# Side-chain substitutions in a minibinder against a Parabacteroides sensory transduction regulator

The target was a sensory transduction regulator from Parabacteroides, or possibly one domain of it.

Target sequence: MCYIMKTIQLTINEALQNAGFRFVHDQESEVFYFTMQEGNVEYTMMLGYDEEQSLIRCFSRIPVNVPEHKVIDILTAINIFNSKELFGTMFLNEERNTLFVRTYANVDDGAINEAVIWGLIQPCMQMMKNYYVPIMKIIYSEMIISN

Starting binder sequence: MSDQEKAAEILAEIIKALLNGEELSEEQKEGIYYLADHAGEEALEEVKKEFSIEQIEEARDAVDDAIASGNIDGDQYMILKDVLFRLKNKFKKD

Here is the predicted structure of the unmutated complex.
Amino acid sequence: MCYIMKTIQLTINEALQNAGFRFVHDQESEVFYFTMQEGNVEYTMMLGYDEEQSLIRCFSRIPVNVPEHKVIDILTAINIFNSKELFGTMFLNEERNTLFVRTYANVDDGAINEAVIWGLIQPCMQMMKNYYVPIMKIIYSEMIISN
Amino acid sequence: MSDQEKAAEILAEIIKALLNGEELSEEQKEGIYYLADHAGEEALEEVKKEFSIEQIEEARDAVDDAIASGNIDGDQYMILKDVLFRLKNKFKKD
């Protein structure tokens, strides 16, 4: 078999180009940035790679930070959401209360291909679609008790 | 000055810098995080009055240039793309 193994970086680049996405590749940080629009919502996406560890991670950000007084409610909700998910995790970055969805894959076993890339993007997007509205309702809700 | 009035000022100044091809200052970059907390509907309506939809789309493209050059980081990129998308959506009611 005569072929050249593609790097993770090259495979991501080709997958995004073939799908027609506009993206930015930051080689120093080893991240691809792009957006995906679904209806009236646009999701910011990051694909991070590590060639040495054969790891790919896909992230999307919930578009507002969690207010301090909502942090406990959000942590409770995402614990429930995460318990239902097999391949992705929602988490809060404490530095600025930023909420993310993350999926990842280890590609040690062979050549990477576009199917692996989409296998990370699609579940990440599905979690964003499933949980975006419930999360926003928590962030913007007024507690009945406070009324 | 209300939080939304301050957010509107910060956003307008960032858009102007982006449209001029300027690197964002350290103060402007810190202001991006303020937008994540405070750029609500009132702020977006105020900023809409200052720019055309074409300028907002140009500013969104300039955010790509800013991350590519290393001027902003990934978190700042994601905040700006979202805020400018929400601002763009204010024009769809026209």

Every structure and every change in binding described here came from computer prediction, and none was measured in the lab.

## The binder's helices against the target's strands and loops

Let's begin with K81F. In the starting design, our first baseline, K81 sat on helix 5 of the binder and rested against T35, on a target strand. Under K81F, the interface with the target was predicted to become much weaker. The binder could no longer be placed reliably, so there were no new contacts to inspect. A slender, flexible, charged lysine may have suited this spot better than a rigid ring.

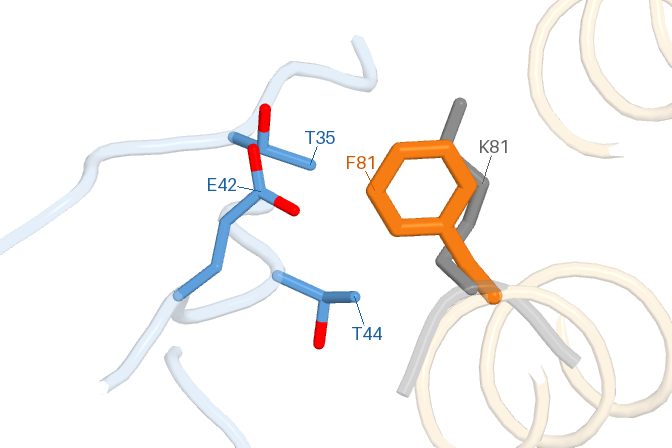
The K81F substitution beside target T35, E42 and T44, with the old side chain in gray, the new one in orange and the target's residues in blue. The close-ups each come from a single predicted structure, whose polar contacts are dashed; the description keeps to bonds found in a majority of the models.

Next came E30R/Y77V. The binder's E30, on helix 2, formed a salt bridge with target R96, and its Y77, on helix 5, lay against target Y33. Modeling suggested that, upon E30R/Y77V, the binder lost much of its affinity for the target. No dependable complex emerged. An arginine could have repelled R96, and a valine could have fallen short of the target's tyrosine, but the two effects could not be separated.

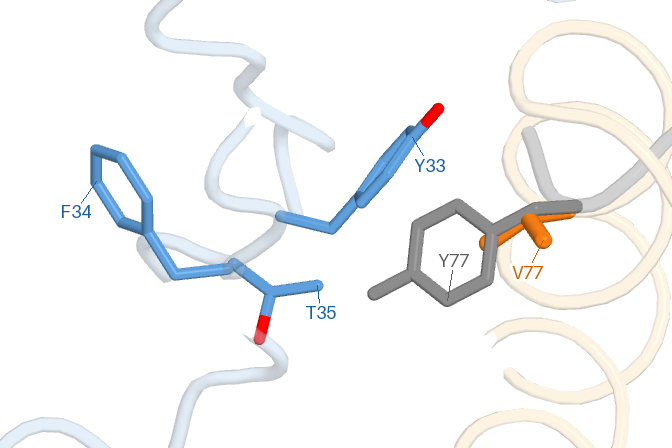
The Y77V substitution with target Y33, F34 and T35.

Then there was A36S/D64A. On binder helix 2, A36 only grazed target R61, V64 and N65. On helix 4, D64 paired with target R22 and leaned on V24. After A36S/D64A, the predicted affinity for the target was far lower, and the binder's position was again uncertain. Alanine cannot form a salt bridge, which offered one explanation, though the serine's new hydroxyl may also have been costly.

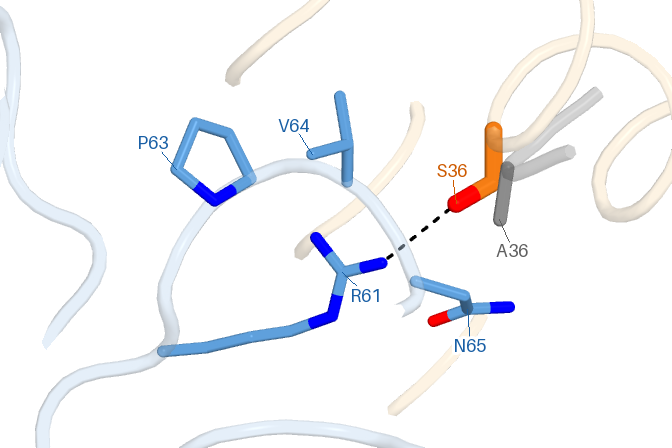
The A36S substitution with target R61, P63, V64 and N65.

## Along helix 5

F91I/K92E took us near the binder's C-terminus. There, F91 had no consistent contact with the target, and K92 just brushed target Q37 and N40. According to the prediction, F91I/K92E made the binder better at holding the target, and this variant became the baseline. Neither new residue kept up any contact with the target, so the contacts did not explain the gain, and neither substitution could claim it alone.

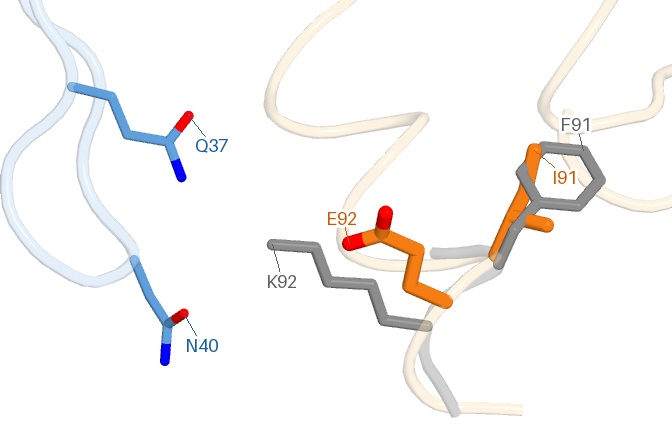
The K92E and F91I substitutions with target Q37 and N40.

Toward the other end of the helix came G74T. The binder's glycine had made only glancing contact with target Y33. Under G74T, the modeled interface became weaker. Yet the threonine hydrogen-bonded to that tyrosine and packed against both it and target M46, while binder I79 gained a contact with target R61. Perhaps a side chain here nudged the helix out of its preferred seat. Notice that added contacts did not guarantee a better prediction.

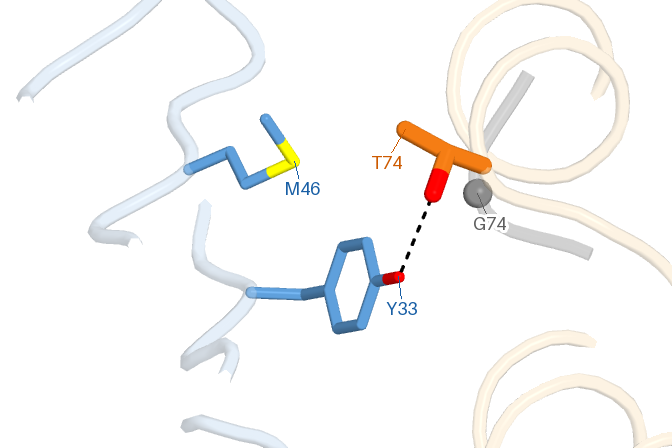
The G74T substitution with target Y33 and M46.

M78L/F85N changed two residues with broad footprints. Binder M78 lay across target T44, M46, S60 and R61, all on strands, while F85 covered target Q37, N40, V41 and E42. Modeling suggested that, upon M78L/F85N, the binder lost a great deal of affinity, and it gave no trustworthy arrangement of the two chains. Leucine is shorter and more branched than methionine, and asparagine is small and polar, so either could have left its patch poorly covered.

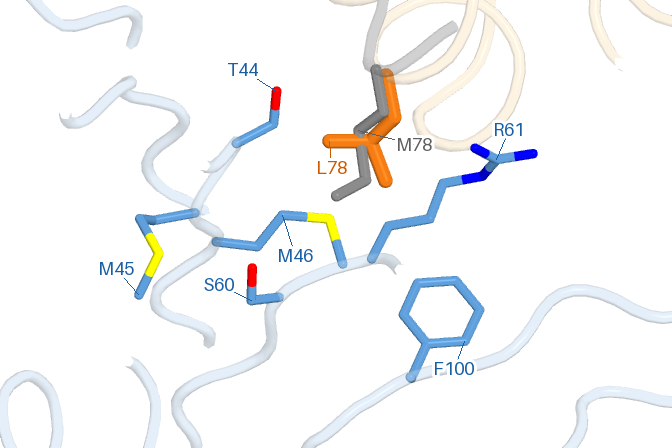
The M78L substitution with target T44, M45, M46, S60, R61 and F100.

D64N/D82L removed two negative charges from the binder. In this baseline, D64 on helix 4 rested on target V24, and D82 on helix 5 rested on target P63. After D64N/D82L, the computed affinity was much lower. N64 still touched V24, L82 reached both T44 and P63, and binder D75 picked up a salt bridge with target R61. Those contacts did not account for the loss. One or both aspartates may have mattered because the target's R22 and R61 made the surroundings positive.

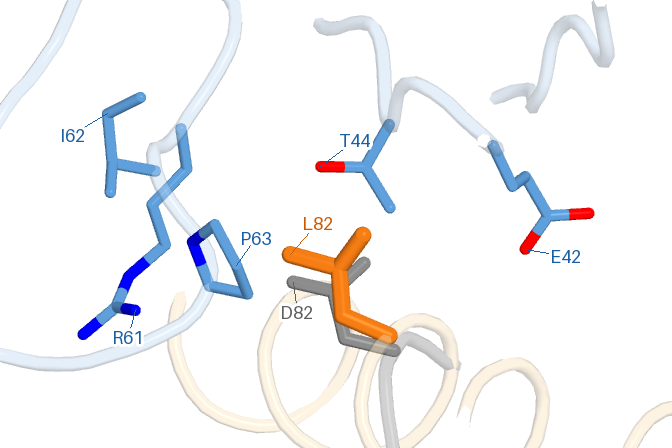
The D82L substitution with target E42, T44, R61, I62 and P63.

With F85H, we had a change at that phenylalanine alone. It had spread over target Q37, N40, V41 and E42, where a loop joins two strands. According to the prediction, F85H made the binder far worse at holding the target. The histidine hydrogen-bonded to the backbone of N40 and stayed against E42, but no longer packed on Q37 or V41. Apparently a hydrogen bond was a poor trade for the larger, nonpolar ring.

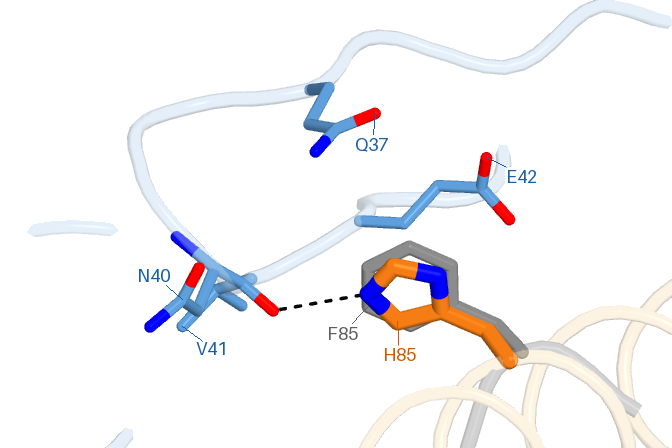
The F85H substitution with target Q37, N40, V41 and E42.

G74P returned to the binder glycine that skimmed target Y33. Under G74P, the interface was predicted to become weaker. The proline settled against target Y33 and M46, and binder I79 again met target R61, while the hydrogen bond from binder D37 to target N65 disappeared. Threonine and proline differ chemically but behaved much alike, which suggested that the site favored glycine's small size or its backbone freedom.

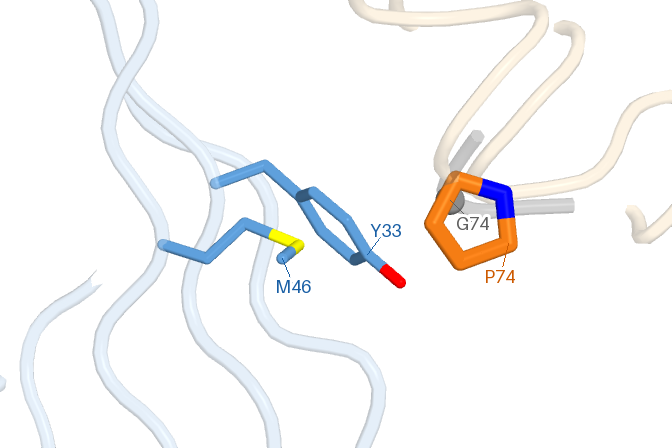
The G74P substitution with target Y33 and M46.

F85L put an aliphatic side chain where the binder's ring had covered target Q37, N40, V41 and E42. Modeling suggested that, upon F85L, the binder lost much of its affinity for the target. No well-defined complex was found. Being hydrophobic was evidently not enough, and the site probably called for phenylalanine's reach and flat face as well.

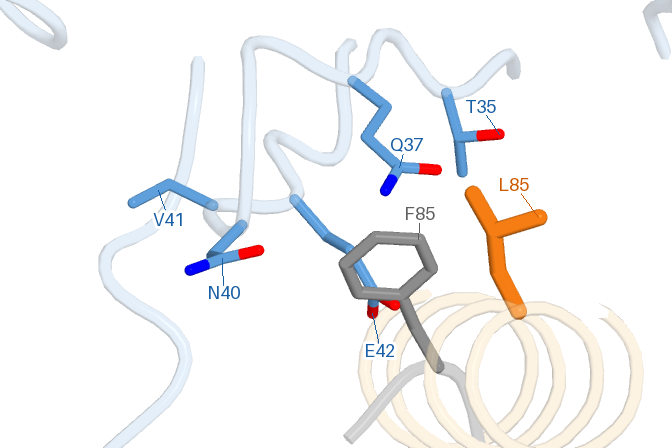
The F85L substitution with target T35, Q37, N40, V41 and E42.

Now consider D75L, early in helix 5, where the binder's aspartate had only skirted target F100. After D75L, the predicted affinity was higher, and the substitution joined F91I/K92E in the baseline. The leucine made light contact with target R61, R96, T98 and F100, and binder M78 now packed against F100 too. A nonpolar side chain likely suited the edge of that aromatic ring better than a carboxylate, which is costly to strip of water.

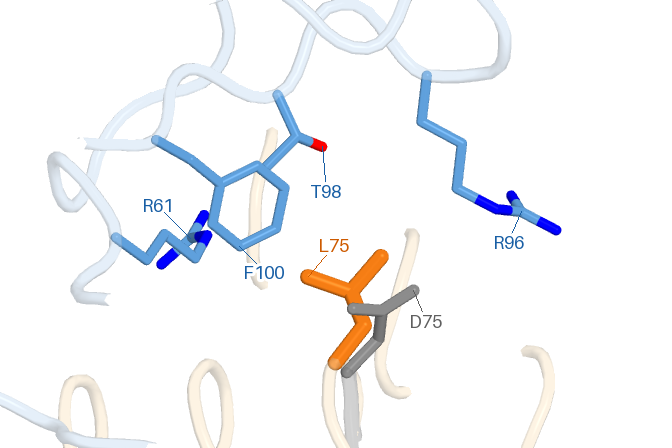
The D75L substitution with target R61, R96, T98 and F100.

K81W revisited the binder lysine that lay against target T35. According to the prediction, K81W made the binder much worse at holding the target. The tryptophan packed on T35 and T44 and hydrogen-bonded to target E42, and binder D82 gained a salt bridge with target R61. Despite those contacts, it fared poorly, as phenylalanine had. Either aromatic bulk was unwelcome, or the lysine's positive charge was useful near E42.

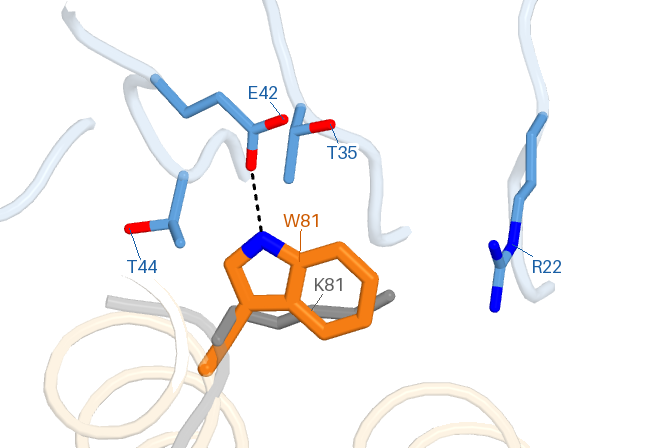
The K81W substitution with target R22, T35, E42 and T44.

L75N replaced the binder leucine that lightly touched target R61, R96, T98 and F100. Under L75N, the modeled interface became far weaker. The asparagine kept only a faint contact with F100, much like the original aspartate. Since a neutral polar residue also trailed leucine, the earlier gain probably came from nonpolar character rather than simply from removing a charge.

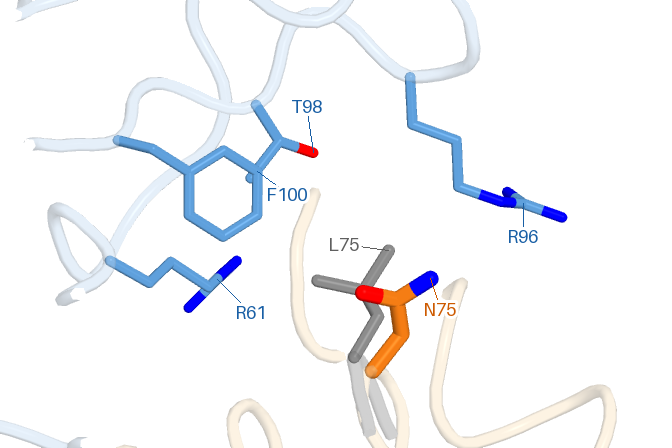
The L75N substitution with target R61, R96, T98 and F100.

## The loop before helix 5 and its flanking helices

G70K moved us into the loop between binder helices 4 and 5, where the glycine had no lasting contact with the target. Modeling suggested that, upon G70K, the binder gained affinity for the target, and the lysine was carried into the baseline. It formed salt bridges with target D26, on a strand, and E28, in a loop. A long, positive side chain seemed well matched to an acidic patch that the glycine had left unused.

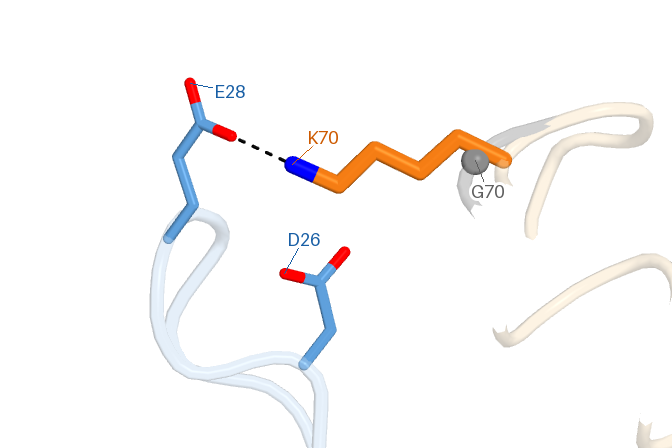
The G70K substitution with target D26 and E28.

I67L/K70D changed that lysine, with its bridges to target D26 and E28, along with binder I67, which sat on helix 4 against target V24 and Y33. After I67L/K70D, the computed affinity was lower. The leucine kept the isoleucine's partners, but the aspartate brought a negative charge close to D26 and E28, and binder Y77 lost a hydrogen bond to the backbone of target F34. Repulsion was the likelier cause, although a contribution from the leucine could not be excluded.

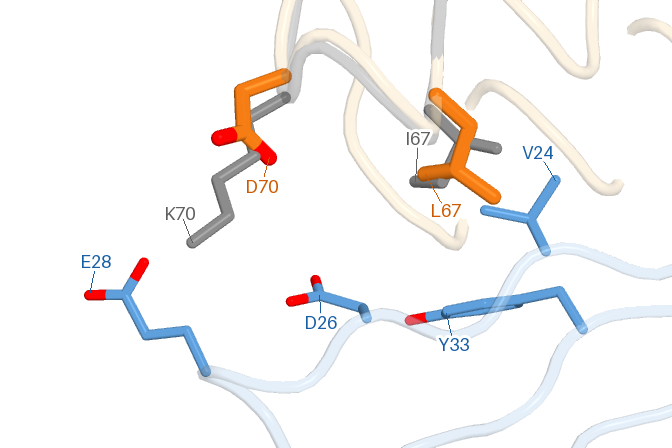
The I67L and K70D substitutions with target V24, D26, E28 and Y33.

Back on helix 5, F85M again replaced the binder ring lying over target Q37, N40, V41 and E42. According to the prediction, F85M made the binder worse at holding the target. Of those residues, the methionine packed only on E42. Elsewhere, binder A36 made a backbone hydrogen bond with target N65, and binder D82 gained a hydrogen bond to target T44 and a salt bridge with R61. These apparently could not make up for the ring's broad coverage.

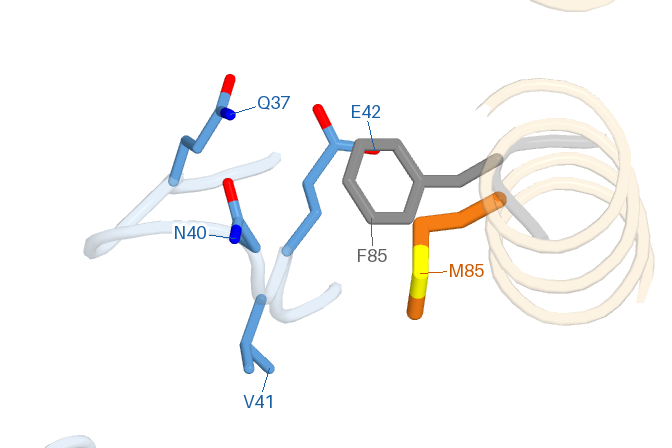
The F85M substitution with target Q37, N40, V41 and E42.

## The interface as a whole

The best design carried G70K/D75L/F91I/K92E. It was predicted to bind far better than the starting design, and its interface was modeled with confidence.

Final binder sequence: MSDQEKAAEILAEIIKALLNGEELSEEQKEGIYYLADHAGEEALEEVKKEFSIEQIEEARDAVDDAIASKNIDGLQYMILKDVLFRLKNKIEKD

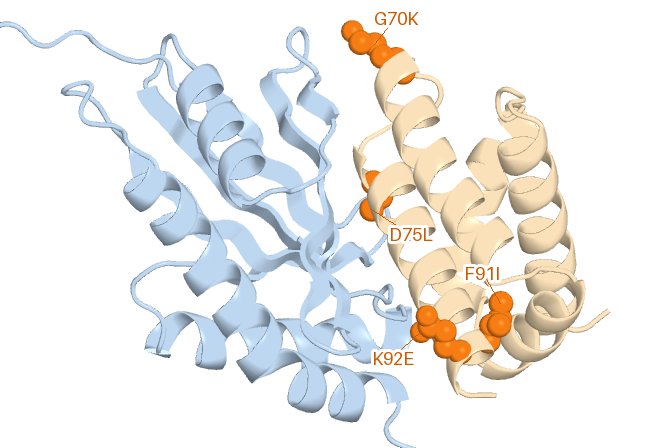
The whole final complex, with the target in pale blue, the binder in pale orange and the side chains that differ from the start as orange spheres.

So what did this target want from a binder? The predictions favored helix 5 as the core of the interface. Single substitutions supported phenylalanine at binder position 85, over the target's Q37 to E42 region, along with lysine at 81 against T35, leucine at 75 beside F100 and glycine at 74. In the adjoining loop, they favored a positive side chain at 70, facing target D26 and E28.

Other preferences rested on paired changes and were less certain. These were binder M78 across the target's strands, Y77 and I67 on target Y33, and the acidic E30, D64 and D82 near target arginines. The I91/E92 pair was also favored, for reasons that stayed unclear. The binder's Y33, D37, R60 and D61 contacted the target but were never varied.

The predictions argued against smaller or non-aromatic residues at 85, aromatic bulk at 81, threonine or proline at 74, polar residues at 75 and, probably, negative charge at 70. Several of those changes added contacts and still lowered the predicted affinity, so the fit of a side chain to its surroundings appeared to matter more than how much it touched.